# Tuning a nanobody against an Hfx-Cass5 domain protein

The target was an integron cassette protein from Bacteroidota that contains an Hfx-Cass5 domain.

Target sequence: MESDNIQEIGINQNGQLFIKPDKRKFPLIYRTATEVHWDSNKNILYSPKPREWTYLDWFRHIITTLETECDCKLQITPETIWVSIPETLNAEIRNDKK

Starting nanobody, numbered sequentially along the chain: QVQLQESGGGLVQAGGSLRLSCAASGSGGFSNIAGWYRQAPGKQRELVAAIYSKDVTFYANSVKGRFTISRDNAANTVYLQMNSLKPEDTAVYYCNVPIRDRGGESDAYWGQGTQVTVSS

Structure prediction before any mutation:
């Protein structure tokens, strides 16, 4: 299993969770998992604004998809930039990755 | 080329059970990920259960402990076992598989759906 770092994780103006990998790119992710998308201009993975699932559920979906289908483990590091993520969600995500 | 056929829906009383099936035919079939979605009246279609490679599963919180997704690769079929059904589970249920064919977003295939109605 290859690993990469999360350069940036956040919620954009449309309420979508996004994750920017440090090195890896996933332009064909839409073929592997429904509702996980890649923006080639920003080099981010993103998911839809939450409906029935929570932000934590969408985070888990993205991470699980990459690990199982792309053989890539994304890691949170001290250098990871958090954008517009509420403190409670930040804590949930960090605890989930432990 | 790939066709998906959902079945197993129907009318059931609250507390009852149904087993949905999604059979794939044609070239491609199921590869790694399959999912069950539902669309209740006036709502957007939402993923409720997914099965990944190595049979890892995820569920929406509203169905955890009640629904079980499974796969039979020999039969090219994905199942959704729905127990302890509630009126709020009433929806059209769709299966979806990512298709590893050439092309864009329209290459993902959806079945026509199967209606599940849970009466109180």
């Amino acid at each position: 299993m290859e690993s990469d770092n999360i350069q940036e994780i956040g919620i954009n103006q449309n309420g979508q969770l996004f994750i920017k990998p440090d090195k890896r790119k996933f332009p064909l992710i839409y073929r592997t998992a429904t509702e996980v998308h890649w923006d080639s201009n920003k080099n981010i993975l993103y998911s839809p604004k939450p409906r029935e699932w929570t932000y934590l559920d969408w985070f888990r979906h993205i991470i699980t998809t990459l690990e199982t289908e792309c053989d890539c483990k994304l890691q949170i590091t001290p250098e990871t930039i958090w954008v517009s993520i509420p403190e409670t969600l930040n804590a949930e995500i960090r605890n989930d990755k432990k | 080329q790939v066709q998906l056929q959902e079945s197993g829906g129907g009318l059931v009383q609250a507390g009852g059970s149904l087993r949905l099936s999604c059979a794939a035919s044609g070239s491609g079939g199921f590869s790694n990920i399959a999912g069950w979605y539902r669309q209740a009246p006036g709502k957007q279609r939402e993923l409720v259960a997914a099965i990944y490679s190595k049979d890892v599963t995820f569920y929406a919180n509203s169905v955890k402990g009640r629904f079980t997704i499974s796969r039979d690769n020999a039969a090219n079929t994905v199942y959704l076992q729905m127990n302890s059904l509630k009126p709020e589970d009433t929806a059209v249920y769709y299966c979806n598989v990512p298709i590893r064919d050439r092309g864009g977003e329209s290459d993902a295939y959806w079945g026509q759906g199967t209606q599940v109605t849970v009466s109180s």

All structures and binding effects described here were predicted by computer, and none was measured in a lab.

## 1. G29S

The first mutation gave a side chain to the nanobody's G29, in CDR1. The starting design could not be placed reliably on the target, so the glycine had no known partners. The variant scored below the parent sequence. Its placement was also uncertain, leaving no structural explanation.

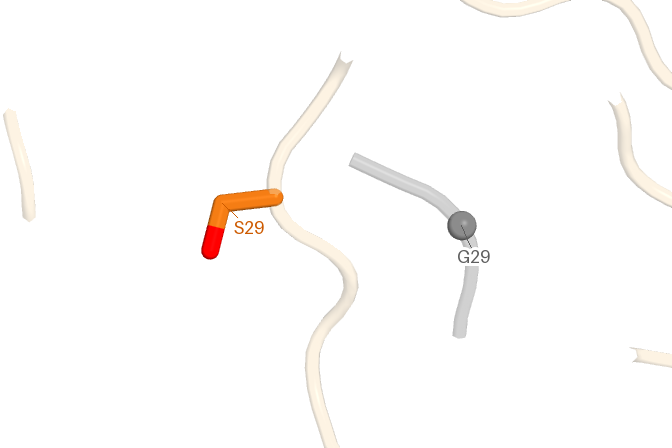
G29S, with the old binder overlaid on the new pose; in these close-ups the old side chain is gray, the new one orange and target residues blue, though none is near enough to appear here. The close-ups each come from a single predicted structure, whose polar contacts are dashed; the description keeps to bonds found in a majority of the models.

## 2. Y52L and G103K

This variant replaced an aromatic ring in CDR2 with leucine and a CDR3 glycine with lysine. Neither original residue had contacts that could be trusted. The pair was predicted to diminish binding. The complex remained unresolved, and the cost could have come from either mutation.

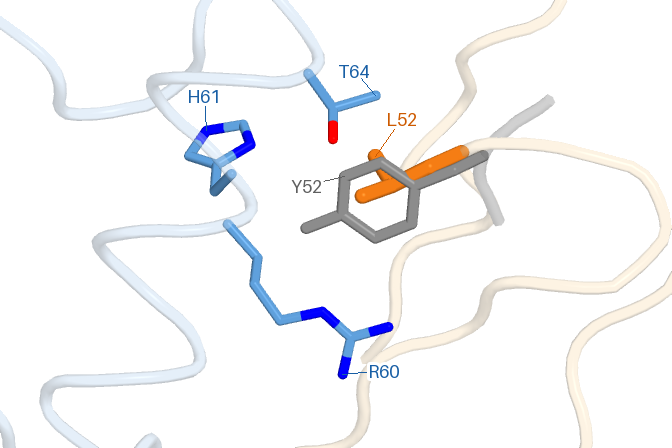
Y52L near target R60, H61 and T64, with the old binder overlaid on the new pose.

## 3. Y52E, S53Y, I99N and G103P

Here CDR2 acquired an acid and a relocated tyrosine, while CDR3 took an asparagine and a rigid proline. What the old residues touched was again unknown. The result was a predicted loss, with no dependable binding mode to account for it.

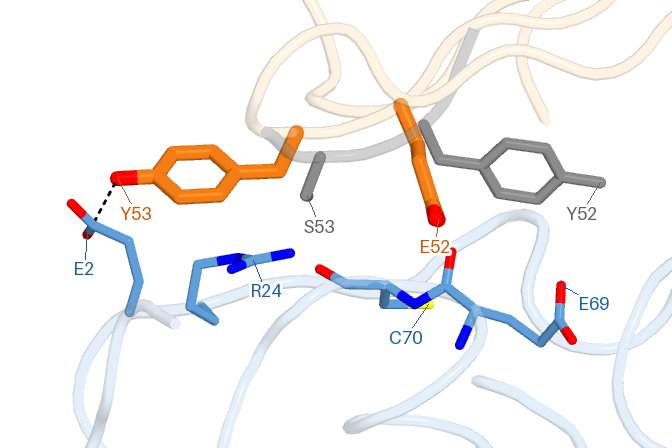
Y52E and S53Y with target E2, R24, E69 and C70, the old binder superimposed on the new pose.

## 4. S53G

Still working from the starting sequence, this mutation removed the side chain of S53, a CDR2 residue with no established partner. It scored below the parent. Glycine gives up a hydroxyl and loosens a loop, but the docking was too uncertain to say whether either mattered.

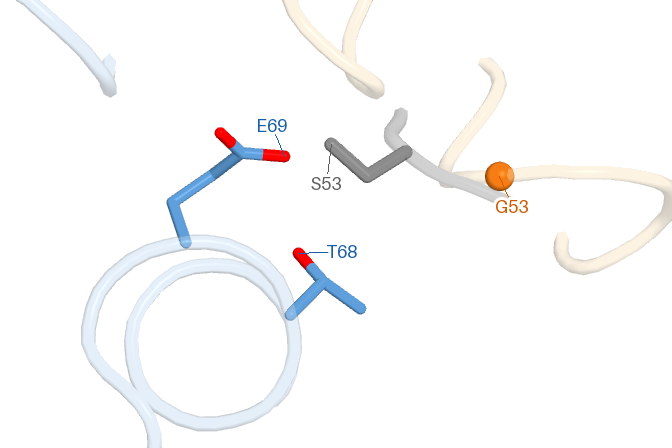
S53G beside target T68 and E69.

## 5. K54N, F58L, P98N and R100K

In CDR2, a lysine became a neutral asparagine and a phenylalanine became leucine. In CDR3, proline gave way to asparagine and arginine to lysine. None of the old residues had a reliable position against the target.

Together they produced a predicted gain, and this variant became the parent sequence. The nanobody now had a well-defined pose. Its N54 rested against target T68, and L58 lay against target W53, R60 and H61. N98 touched target T32 and hydrogen-bonded to the backbone of R31 and T32, while K100 found no consistent partner.

Leucine plausibly suited the flat faces of the tryptophan and histidine, and an asparagine amide can bond to exposed backbone as proline cannot. No mutation was tested alone, however, so the credit belonged to the set.

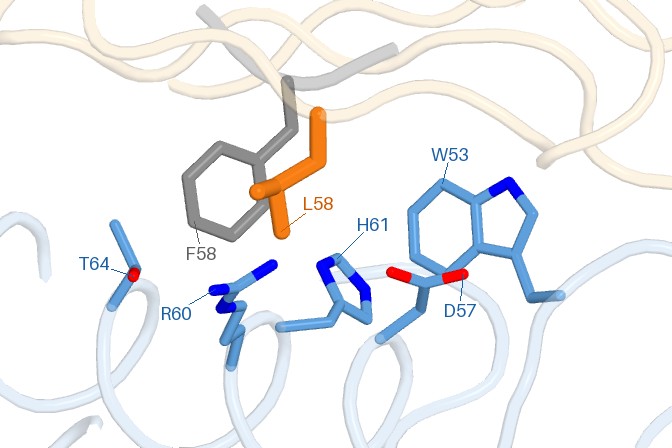
F58L among target W53, D57, R60, H61 and T64.

## 6. D107R

The nanobody's D107, in CDR3, only grazed target R31, and this mutation reversed its charge. Predicted binding was essentially unchanged, so the parent was kept. The arginine made similarly faint contact with R31, and the nanobody's N98 lost its hydrogen bond to that residue's backbone. Position 107 was probably too loosely engaged for its charge to matter much.

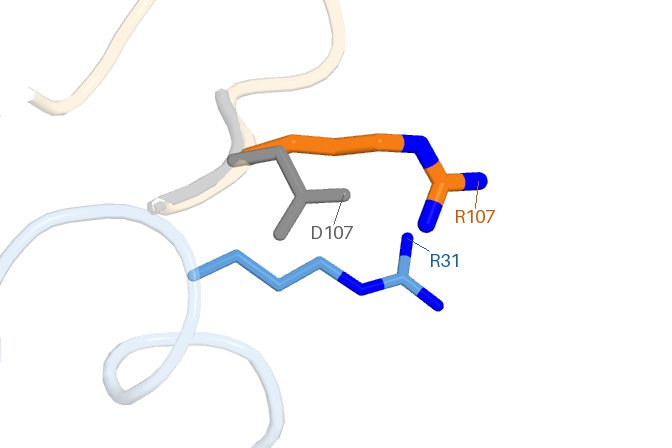
D107R next to target R31.

## 7. Y52W and E105D

The nanobody's Y52 lay along a target helix, touching H61, T64, T65 and T68 and hydrogen-bonding to H61. Its E105 formed a salt bridge with target R31. This variant enlarged the ring and shortened the acid.

It scored far below the parent, and the pose was no longer reliable. Tryptophan may have been too bulky for that stretch of helix, or aspartate too short to reach R31. The two effects could not be separated.

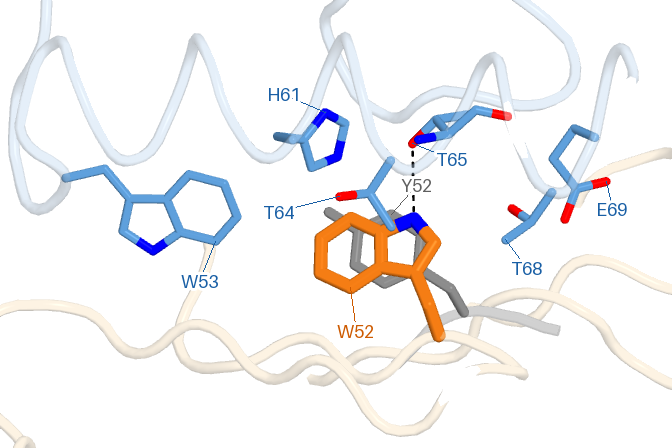
Y52W with target W53, H61, T64, T65, T68 and E69.

## 8. S106T

S106, in CDR3, brushed target R31 and T32. Changing it to threonine was predicted to boost binding, and the mutation was carried forward. The new side chain touched the same residues just as lightly, so the contacts did not explain the gain. Threonine's branching may have steadied the loop.

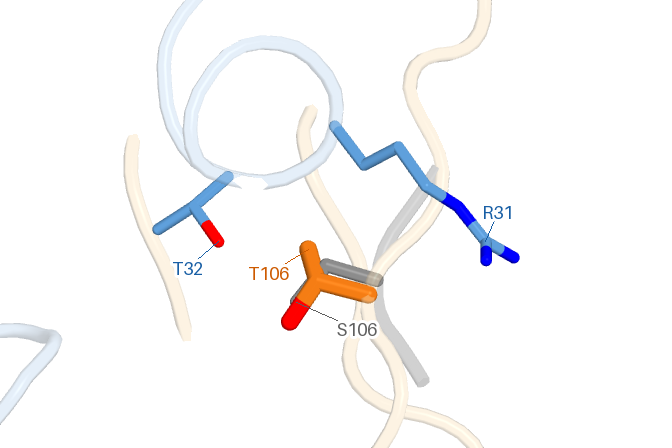
S106T near target R31 and T32.

## 9. N32S and V56T

In CDR1, N32 hydrogen-bonded to target E69, and in CDR2, V56 made glancing contact with target T64. Both were replaced by small residues bearing a hydroxyl.

This variant scored above the parent and replaced it. The nanobody's S32 kept the bond to E69, T56 settled more firmly against T64, and framework Q44 came into contact with target R51. Serine can donate a hydrogen bond to a carboxylate from a compact side chain, and threonine offers valine's shape with added polarity. Either might have improved the fit.

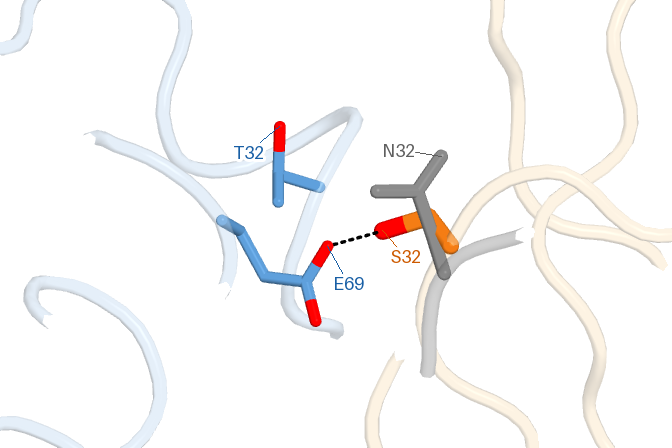
N32S with target T32 and E69.

## 10. I33M and T56I

The nanobody's I33, in CDR1, sat against target A33, T65 and E69, while its T56 leaned on target T64. Swapping in methionine and isoleucine gave a predicted loss.

M33 reached further, adding target T34 and H61, but I56 held no lasting contact. The nanobody's N98 also lost its bond to the target T32 backbone, and W110 left target T34. The larger side chains may have nudged the surrounding interface out of place.

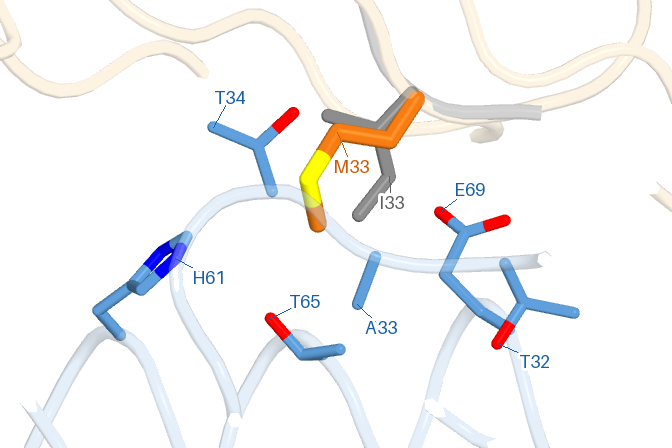
I33M amid target T32, A33, T34, H61, T65 and E69.

## 11. S32Y

This mutation put a large aromatic ring in place of the nanobody's S32, which hydrogen-bonded to target E69. It was predicted to diminish binding.

The tyrosine lay against E69 without forming the bond. Elsewhere, the nanobody's N98 gained contact with target R31, and Q44 lost contact with target R51. Since both asparagine and serine had bonded to E69, the position probably suited a short polar side chain better than a long ring.

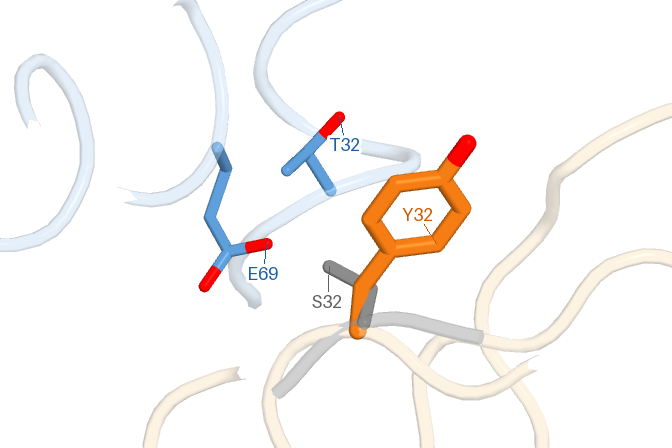
S32Y beside target T32 and E69.

## 12. Y52F and L58R

Y52F removed the hydroxyl from the CDR2 ring that lay along the target helix and hydrogen-bonded to H61. L58R introduced a positive charge where leucine had touched target W53, R60 and H61. The variant scored below the parent.

F52 kept the helix contacts but lost the hydrogen bond. R58 still met W53 and R60 and bonded to target T64, but it left H61 and brought its charge close to that of R60. The nanobody's N61 gained bonds to target E52 and D57, while its N96 lost a hydrogen bond to target T34 and W110 drifted off the same residue. Repulsion between the arginines was a plausible cause, though it was not isolated.

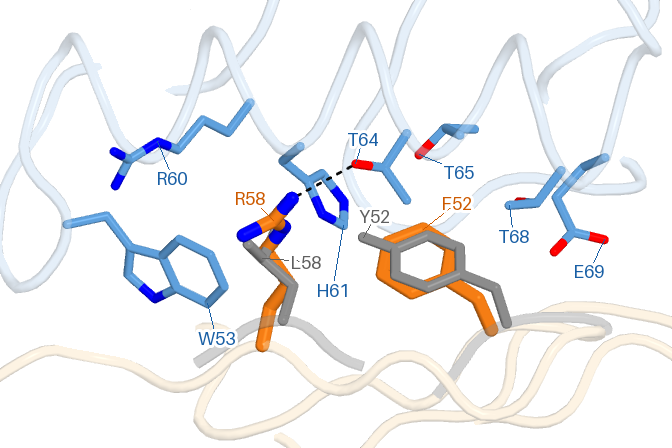
Y52F and L58R with target W53, R60, H61, T64, T65, T68 and E69.

## 13. E105I and A108G

Both mutations fell in CDR3, where E105 made its salt bridge to target R31 and A108 skimmed target R31 and T34. Replacing them with isoleucine and glycine brought a predicted gain, and both were kept.

I105 and G108 made only marginal contact with R31, so the new contacts offered no explanation. The salt bridge was evidently dispensable in this combination, perhaps because an exposed ion pair competes with water and contributes little overall.

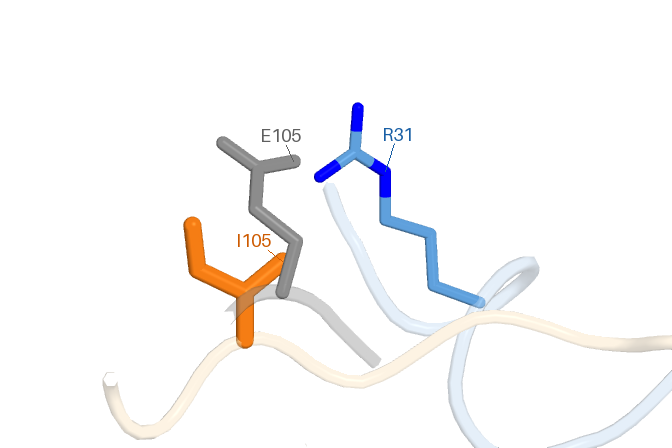
E105I near target R31.

## 14. T106S and D107E

In the new parent, the nanobody's T106 rested on target R31 and D107 just reached it. This variant restored the serine and lengthened the acid. Binding was predicted to diminish.

The contacts looked richer: S106 touched target R31 and T32 and bonded to R31 through its own backbone, and E107 formed a salt bridge with R31. N98 lost its bond to the R31 backbone, but that had also happened with D107R at no clear cost. Undoing the favorable S106T mutation may have been the larger factor.

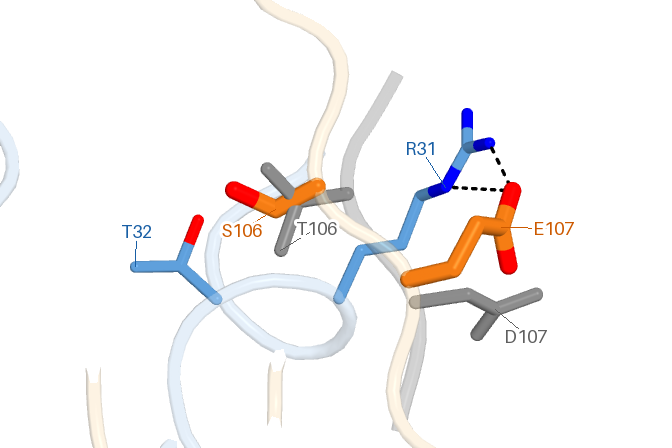
T106S and D107E with target R31 and T32.

## 15. I33T and Y52F

The nanobody's I33 touched target A33, T65 and E69, and its Y52 still lay along the helix with a hydrogen bond to target H61. This variant made the first smaller and polar and removed the hydroxyl from the second. It scored above the parent and took its place.

T33 hydrogen-bonded to the backbone of target T32 and stayed against E69. F52 retained its contacts with H61, T64, T65 and T68. The framework shifted too: Y37 met target E35, and E46 and K64 formed salt bridges with target R51 and D57, respectively. Meanwhile, R45 lost a backbone bond to target R51, and W110 lost contact with target T34.

Threonine may have satisfied a backbone group that isoleucine could not. Y52F had now appeared in both a gain and a loss, which suggested that the hydroxyl was not essential but did not show that removing it helped.

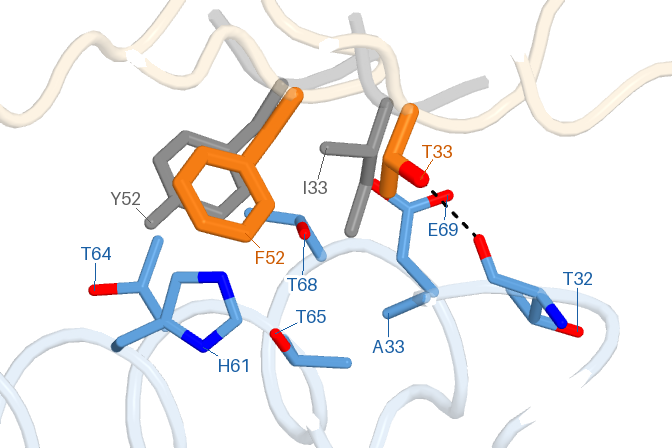
Y52F and I33T with target T32, A33, H61, T64, T65, T68 and E69.

## 16. Y59R and N96H

Y59, in CDR2, lightly touched target W53 and D57. N96, at the base of CDR3, sat against target T34 and hydrogen-bonded to it. Mutating them to arginine and histidine caused a large predicted loss.

R59 only grazed W53, and H96 made slight contact with target A33 and T34, without the hydrogen bond. The nanobody's T33, Y37 and L47 picked up contacts with T34, but T56 left target T64, and N98 and D107 lost interactions with target R31. Histidine may have fitted poorly where the smaller amide had bonded, although Y59R could also have contributed.

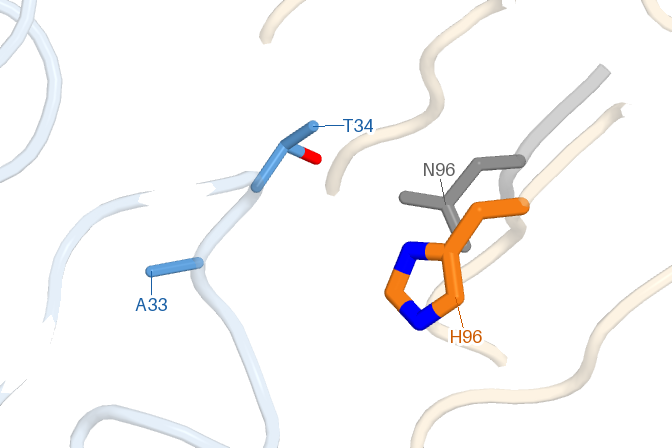
N96H beside target A33 and T34.

## What this target wants from a binder

The best design was variant 15, which scored far above the start and had a confidently modelled interface. It carried N32S, I33T, Y52F, K54N, V56T, F58L, P98N, R100K, E105I, S106T and A108G.

Final sequence: QVQLQESGGGLVQAGGSLRLSCAASGSGGFSSTAGWYRQAPGKQRELVAAIFSNDTTLYANSVKGRFTISRDNAANTVYLQMNSLKPEDTAVYYCNVNIKDRGGITDGYWGQGTQVTVSS

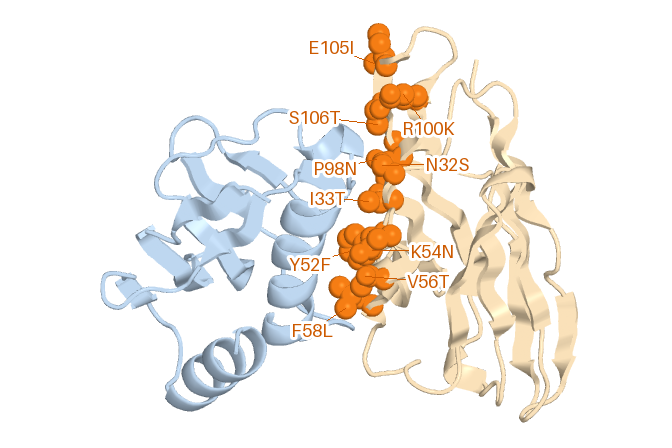
The final complex, with the target in pale blue, the binder in pale orange and side chains that differ from the start as orange spheres.

Along the target helix from R60 to E69, the predictions favored a mostly uncharged CDR2 surface. The nanobody's F52 spanned H61, T64, T65 and T68, and its L58 covered W53, R60 and H61. The smaller N54 and T56 met T68 and T64, and S53 hydrogen-bonded to E69.

Around target R31 to T34, they favored short polar side chains. The nanobody's S32 and T33 both bonded to the T32 backbone in the final model, N96 and N98 bonded to T34, and N98 also reached the R31 backbone. Threonine was preferred to serine at nanobody position 106, while a salt bridge to R31 appeared unnecessary.

The framework, which was never mutated, supplied the modelled charge pairs: R38 with target E52, E46 with target R51, and K64 with target D57. Its Y37 also bonded to target E35, and L47 lay against target W53 and W58.

The clearest thing to avoid was a bulky ring at nanobody position 32. With less certainty, because they came in pairs of mutations, the predictions also disfavored methionine at 33, tryptophan at 52, isoleucine at 56, histidine at 96, and arginine at 59 or at 58, beside the target's own R60.